# Nanobody variants against an Acidobacteriota PRC-barrel protein

Target, a PRC-barrel domain-containing protein from an Acidobacteriota bacterium (possibly a single domain): MELLFGIHVREHGYRIGRFAGVEVERGTQRVRSIFVSADGDMGSHAQTRPIEAVPIDHFAGDIVLRAFTTSVDPPTGEPLLLSRATRLVRSGHQIGRLVGVEVSPDSGALTGVFGRQHWWTRRLRLDGAGLDFSIHGEVRAGASKTRAA

Starting nanobody (VHH): DVQLVESGGGLVHPGGSLRLSCAASGRTISTFDMGWFRQAPGKDREFVAAIYAKTGTTYYADSVQGRFTISRDNDKNSVYLQMNSLKPEDTAVYYCAAYDVSLPGLFDDEGLYWGRGTQVTVSS

Predicted starting complex, target first:
């Protein structure tokens, strides 16, 4: 399931903002929460929506949250934050910025990331396996395992 | 919202020149990244040139680098493509495109506008 930054987020039928980012648990690579903002950028005004037991779903291109109220599940461990500010790096070269993530609809696992250098270029997908998140603000791949979209 | 109308296409001999114009209406293009694309018969639409609103930086496809020049005139709400040293393989319908950089940056359909195209034919 493809989640692109800037798409609308619905909570009980109401659009509450735009998808701005994800919080991912490093050990499991599962999405634990999403960030929602008015413009789809991360900033001081981005709100967190924990995805406690909420399957990530789409309706008419929107992310649909099941709960109208906030989750009770607290964050655990050191979070991994992915947003439009995240740079994609392959073999030491920046190949674009993050434009979205791919998430398993069954488990919420991060199965891939999407990047693009320019609005007229093809969107690229990096497989979630073997990604390196050790450098803040970067998603790195050591091998040339890019699938053209 | 924004409408794009291309003009300046036509028939030209190899080695000739043409200047395409794209006039925008409905909104000003000062905040739009602008581009030119082309589609030859039986082929996919391909990127030709782009100019960023913010920086004015230009980009070109390898096949046109050094021969084509994109420019913009915000006062005339227009973008241009100067095409020099034209070759038969440049024959295509040329499309103007506008991308609204004030939107969240979805790279599918939101914020992307197309003109109707203008035919360029390079033939003896």
């Amino acid at each position: 399931m493809e989640l692109l930054f800037g798409i609308h987020v619905r909570e009980h039928g109401y659009r509450i903002g735009r998808f701005a980012g994800v919080e991912v648990e490093r050990g499991t690579q599962r999405v634990r929460s999403i960030f929602v903002s008015a413009d789809g950028d991360m900033g001081s005004h981005a709100q967190t929506r924990p995805i406690e037991a909420v399957p990530i779903d789409h309706f008419a291109g929107d992310i649909v949250l099941r709960a109208f109220t906030t989750s009770v599940d607290p964050p655990t461990g050191e979070p991994l934050l992915l947003s439009r500010a995240t740079r994609l790096v392959r073999s030491g070269h920046q190949i674009g910025r993050l434009v979205g993530v791919e998430v398993s609809p069954d488990s919420g696992a991060l199965t891939g990331v999407f990047g693009r250098q320019h609005w007229w270029t093809r969107r690229l997908r990096l497989d979630g396996a073997g990604l390196d998140f050790s450098i803040h603000g970067e998603v790195r791949a050591g091998a040339s395992k890019t699938r053209a979209a | 919202d924004v409408q794009l109308v291309e003009s300046g296409g036509g028939l030209v001999h190899p080695g000739g020149s043409l200047r395409l114009s794209c006039a925008a209406s409905g909104r000003t293009i000062s905040t739009f990244d602008m581009g030119w694309f082309r589609q030859a018969p039986g082929k996919d639409r391909e990127f030709v040139a782009a100019i960023y609103a913010k920086t004015g930086t230009t980009y070109y496809a390898d096949s046109v680098q050094g021969r084509f020049t994109i420019s913009r005139d915000n006062d005339k709400n227009s973008v241009y493509l100067q095409m020099n040293s034209l070759k038969p393989e440049d024959t295509a319908v040329y499309y103007c495109a506008a991308y609204d950089v004030s939107l969240p940056g979805l790279f599918d359909d939101e914020g992307l506008y197309w003109g109707r195209g203008t035919q360029v034919t390079v033939s003896s």

The site combined a target loop bearing His118, Trp119 and Trp120 with strand residues Leu4, Gly6, Ile7, Arg18, Val99 and Arg116, and loop residues Asp39 and Arg84. The nanobody met the tryptophans with its CDRs and framework residues Phe37 and Phe47, while CDR3 also reached across the strands. Nanobody numbering is sequential rather than an antibody scheme.

All structures and binding effects here were computed, not measured, and may be mistaken. Each variant was built from and compared with the parent, the best design up to that point.

## Tyr99Ser + Phe107Leu

This CDR3 pair ranked level with the parent. Ser99 still touched target Trp119, as the tyrosine had. Leu107 also reached Trp119 but lacked the phenylalanine's contacts with target Val99 and Arg116, and binder Asp33 lost its hydrogen bond to Trp119. New packing, including binder Tyr52 against Trp119, may have compensated. The parent was kept.

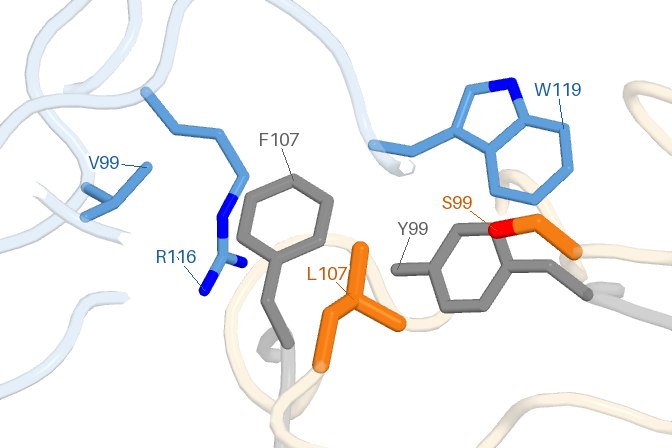
Phe107Leu and Tyr99Ser near target Val99, Arg116 and Trp119, with old side chains gray, new ones orange and target residues blue. Here and below, any dashes link polar atoms that lie close in one sampled model; the description keeps to bonds found in a majority of the models.

## Tyr52Trp + Tyr99Leu

The variant ranked lower and was dropped. In the parent, CDR2 Tyr52 hydrogen-bonded to target His118 and lay against Trp120, while Tyr99 lay against Trp119. A bulkier ring at 52 may have crowded this loop, but no reliable pose emerged to show it.

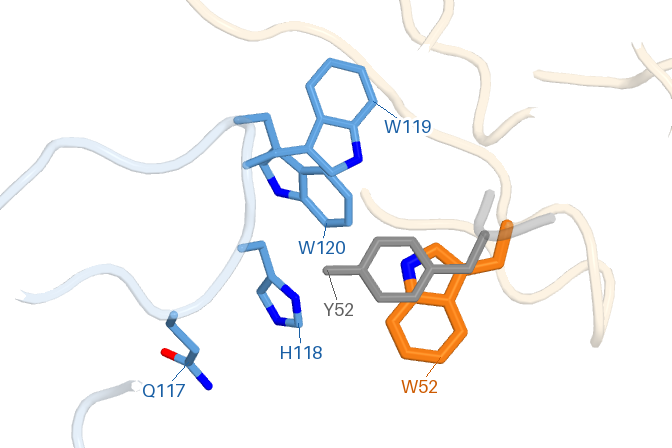
Tyr52Trp beside target His118, Trp119 and Trp120.

## Lys54Ser + Tyr99Phe + Pro104Tyr + Phe107Tyr

Together these substitutions were predicted to impair binding, and the parent stayed. CDR2 Lys54 had made no stable contact, whereas Pro104 had rested on target Arg18 and Asp39, its backbone hydrogen-bonded to Arg84. Losing proline's rigidity could have loosened CDR3, though the variant's placement was too uncertain to single out a cause.

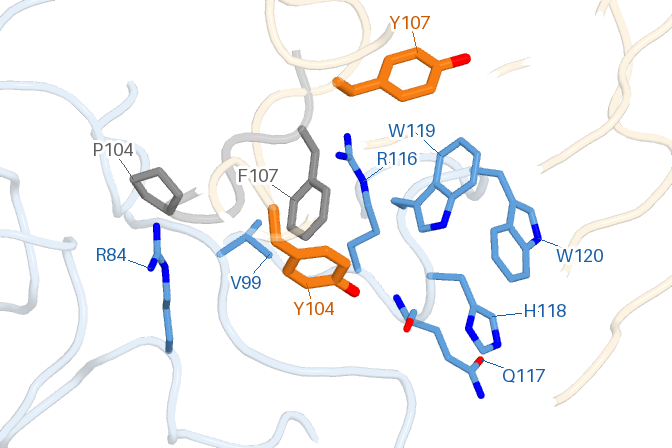
Pro104Tyr and Phe107Tyr overlaid on the parent's pose, with target Arg84, Val99, Arg116 and Trp119.

## Ala50Phe + Gly105Trp

This pair ranked far below the parent and was discarded. CDR2 Ala50 had sat against target Trp120, and CDR3 Gly105 had only grazed Arg84. Large rings in place of such small residues may not have fitted, although there was no trustworthy complex to confirm a clash.

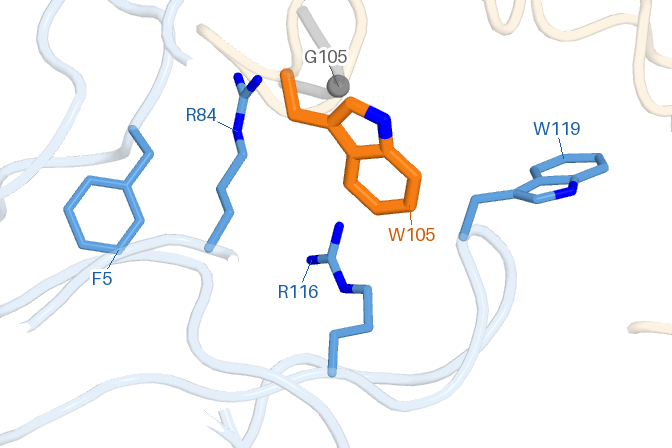
Gly105Trp superimposed on the parent's pose, near target Phe5, Arg84, Arg116 and Trp119.

## Gly35Asn + Tyr59Glu + Ala97Leu + Leu106Val

Predicted binding was sharply impaired, so none of these was retained. Gly35 and Ala97 had lain at the edge of target Trp119, Tyr59 against His118 and Trp120, and Leu106 on Leu4, Gly6 and Ile7. The variant could not be placed reliably; crowding near Trp119 and lost nonpolar surface at 59 and 106 were both plausible causes.

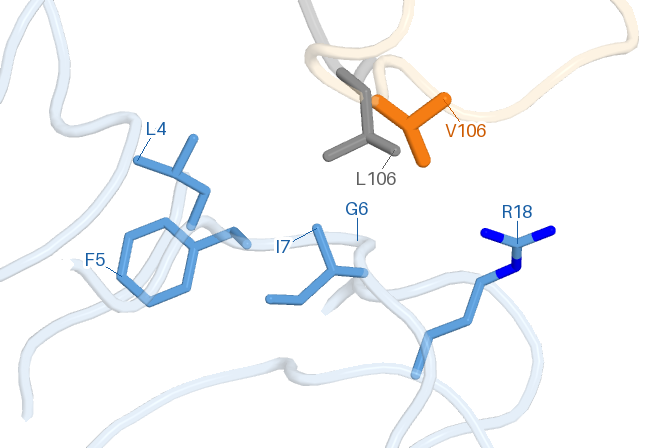
Leu106Val with target Leu4, Phe5, Gly6, Ile7 and Arg18.

## Asp33Ser + Met34Glu + Ala50Pro + Phe107Leu

The ranking was essentially unchanged, and the parent remained. In a shifted pose, CDR1 Ser33 touched target Trp119 without the aspartate's hydrogen bond, and position 34 stayed peripheral. Pro50 met both tryptophans, and the backbone of binder Ile51 gained a hydrogen bond to Trp119. These gains may have offset weaker CDR3 contacts: Leu107 only brushed the target, and Glu110 lost its salt bridge to target Arg18.

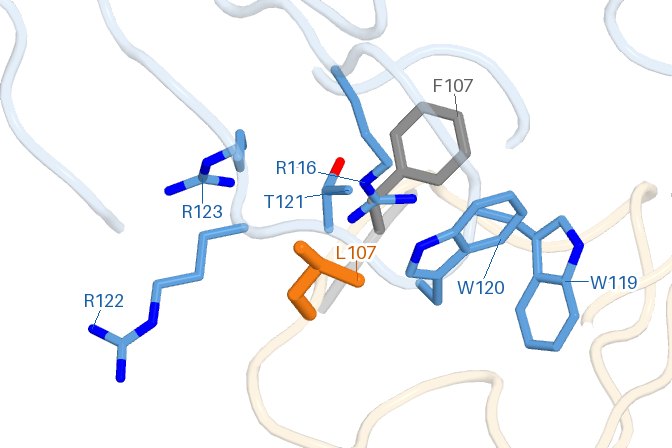
Phe107Leu near target Arg116, Trp119 and Arg123, with the parent overlaid on the new pose.

## Asp33Ser + Tyr59Arg

This combination ranked lower and was set aside, with no dependable pose. Ser33 had been tolerated in the preceding variant, so suspicion fell on Arg59, a flexible, charged replacement for the ring that had covered target His118 and Trp120. The differing backgrounds left that an inference.

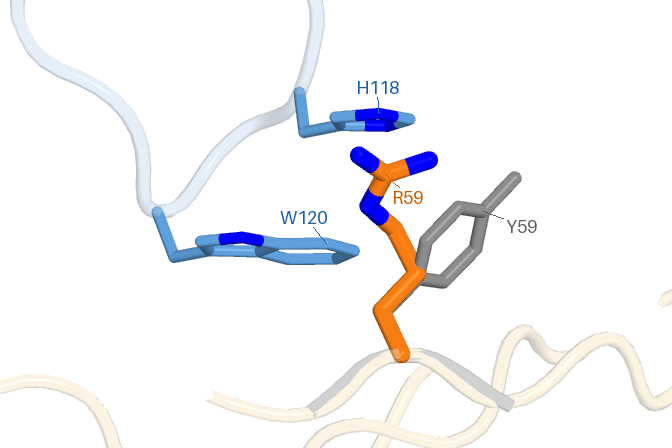
Tyr59Arg mapped onto the parent's pose, beside target His118 and Trp120.

## Ala50Pro + Phe107Leu

On their own, these two were predicted to impair binding and were not kept. They altered contacts with target Trp120 and with Val99, Arg116 and Trp119, and the pose became uncertain. The same pair had been neutral alongside Asp33Ser + Met34Glu, suggesting that its effect depended on CDR1.

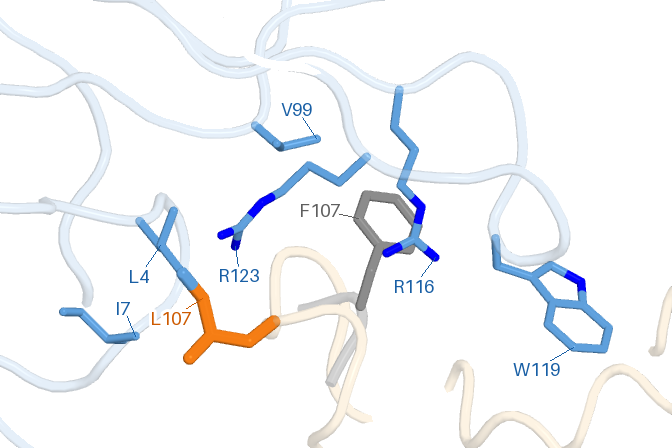
Phe107Leu among target Leu4, Val99, Arg116 and Trp119.

## Tyr99Asp + Pro104Tyr

The parent ranked higher than this variant and was retained. Asp99 put a negative charge where a ring had met target Trp119, and Tyr104 again removed the proline beside target Arg18 and Asp39. Either could have been costly, and the unresolved pose did not distinguish them.

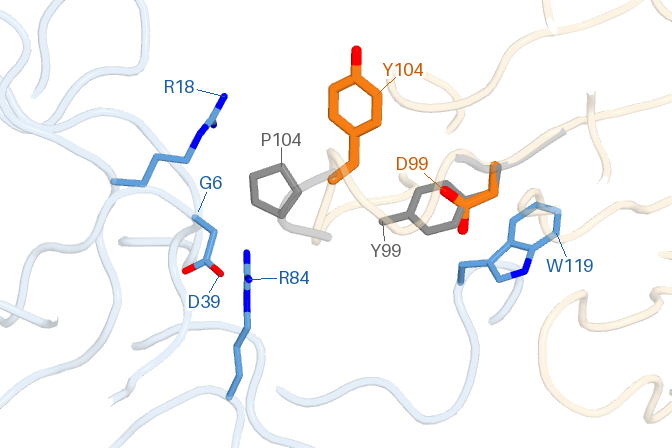
Pro104Tyr and Tyr99Asp on the parent's pose, with target Arg18, Asp39, Arg84 and Trp119.

## Tyr59Met + Leu106Phe

These substitutions ranked lower and were abandoned. Both new residues were hydrophobic, but Met59 offered no flat face to target His118 and Trp120, and Phe106 was bulkier than the leucine on Leu4, Gly6 and Ile7. Shape may therefore have mattered, though no convincing pose was available to check.

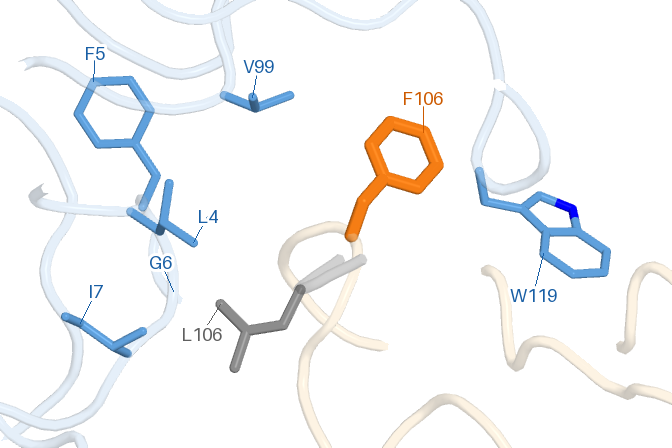
Leu106Phe near target Leu4, Gly6, Ile7 and Val99.

## Tyr52Leu + Asp108Val

This pair was predicted to improve binding and became the parent. Leu52 kept the packing against target Trp120 while giving up the hydrogen bond to His118. Position 108 moved from grazing target Leu4 to grazing Arg116 and Trp119. The contacts did not explain the gain, although removing a charge near nonpolar surface might have helped.

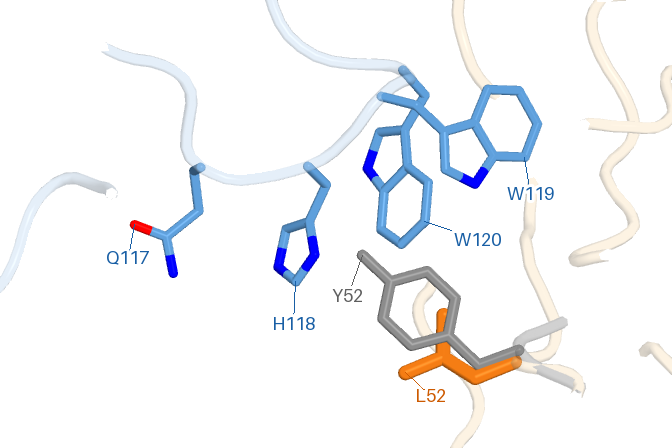
Tyr52Leu next to target His118, Trp119 and Trp120.

## Tyr99Arg + Phe107Gly

The variant ranked higher and was carried forward. Arg99 maintained contact with target Trp119, as arginine's flat guanidinium group often can with an indole. Phe107, which by then rested on target Leu4, gave way to a glycine that hardly touched the target. The pose shifted, and the backbone of binder Gly105 gained a hydrogen bond to target Arg84, so added flexibility may have let CDR3 settle differently.

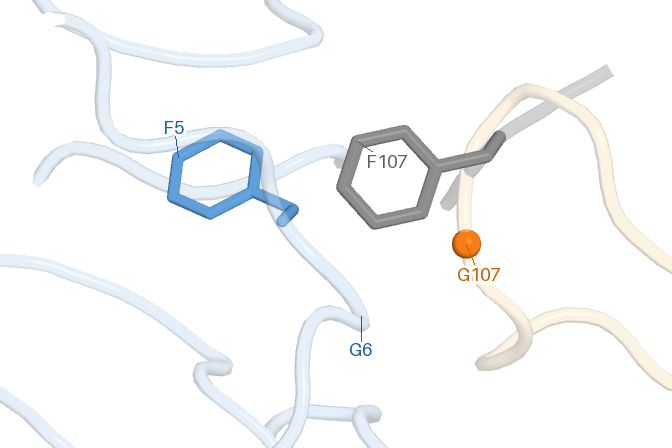
Phe107Gly near target Phe5 and Gly6, with the parent superimposed on the new pose.

## Tyr59Trp + Arg99Phe + Gly105Leu + Leu112Val

A large improvement in binding was predicted, making this the new parent. Trp59 presented a broader ring to target His118 and Trp120, while Phe99 and Val112 preserved packing on Trp119. As the pose moved again, Leu105 settled on target Gly6, and binder Pro104 gained contact with Gly6, Arg18 and Gly40.

The backbone hydrogen bonds from positions 104 and 105 to target Arg84 disappeared, as did the salt bridge from binder Glu110 to Arg18. Better packing apparently outweighed these losses, though no single substitution could be credited.

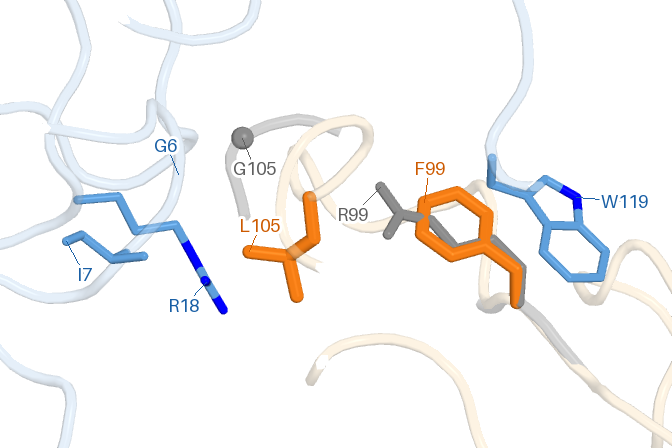
Gly105Leu and Arg99Phe with target Gly6, Ile7, Arg18 and Trp119, the parent overlaid on the new pose.

## Leu52Tyr + Leu106Ala

This variant ranked far lower and was rejected, even though Tyr52 restored the hydrogen bond to target His118. In the parent, Leu106 had come to lie against target Val99, Arg116, His118 and Trp119, its backbone hydrogen-bonded to Arg116. Ala106 only skimmed Phe5 and Val99. The pose shifted, and binder Gly107 lost its backbone hydrogen bond to target Arg123 and Val108 its packing on Leu4. Losing the leucine anchor was the likelier cause, though it was not tested alone.

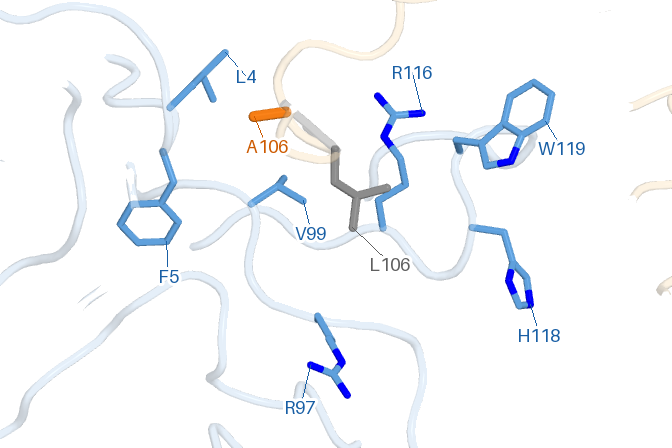
Leu106Ala among target Phe5, Val99, Arg116, His118 and Trp119.

## Met34Ala + Ala98Lys + Leu106Val + Asp109Ser

These substitutions were predicted to impair binding severely, and the parent stood. Met34 and Ala98 had been marginal to target Trp119, but Val106 shortened the apparent anchor and Ser109 removed the charge that had formed a salt bridge with target Arg116. With no credible pose, their separate effects remained unknown.

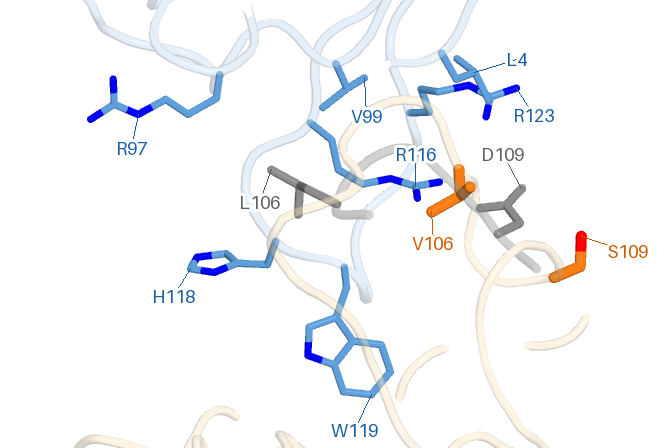
Leu106Val and Asp109Ser placed on the parent's pose, near target Val99, Arg116, Trp119 and Arg123.

## Final design

The best design came from the Tyr59Trp + Arg99Phe + Gly105Leu + Leu112Val variant. It ranked far above the start, with a confidently modelled interface. Relative to the start, it carried Tyr52Leu + Tyr59Trp + Tyr99Phe + Gly105Leu + Phe107Gly + Asp108Val + Leu112Val.

Final sequence: DVQLVESGGGLVHPGGSLRLSCAASGRTISTFDMGWFRQAPGKDREFVAAILAKTGTTWYADSVQGRFTISRDNDKNSVYLQMNSLKPEDTAVYYCAAFDVSLPLLGVDEGVYWGRGTQVTVSS

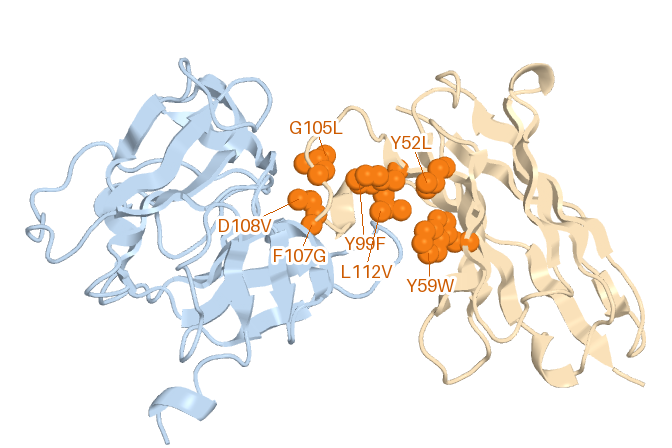
The final complex, with the target pale blue, the nanobody pale orange and side chains that differ from the start as orange spheres.

## What the target wanted

The predictions favored a largely nonpolar enclosure for target Trp119 and Trp120. Binder Phe37, Phe47, Ala50, Leu52 and Trp59 surrounded Trp120, while Phe37, Ala97, Phe99 and Val112 met Trp119, to which Asp33 also hydrogen-bonded. Position 59 did best with an aromatic ring, whereas position 99 accepted varied side chains depending on context.

Along CDR3, the favored arrangement had Pro104 and Leu105 over target Gly6, Leu106 against Val99, Arg116, His118 and Trp119, and Val108 on Leu4 and Ile7. The backbone of Gly107 bonded to target Arg123, and acidic Asp109 paired with Arg116.

The predictions argued against replacing Leu106, putting tyrosine at 104, removing the ring at 59, or placing phenylalanine at 50 or tryptophan at 52 or 105. Each of these came from combined substitutions, so they were cautions rather than isolated effects.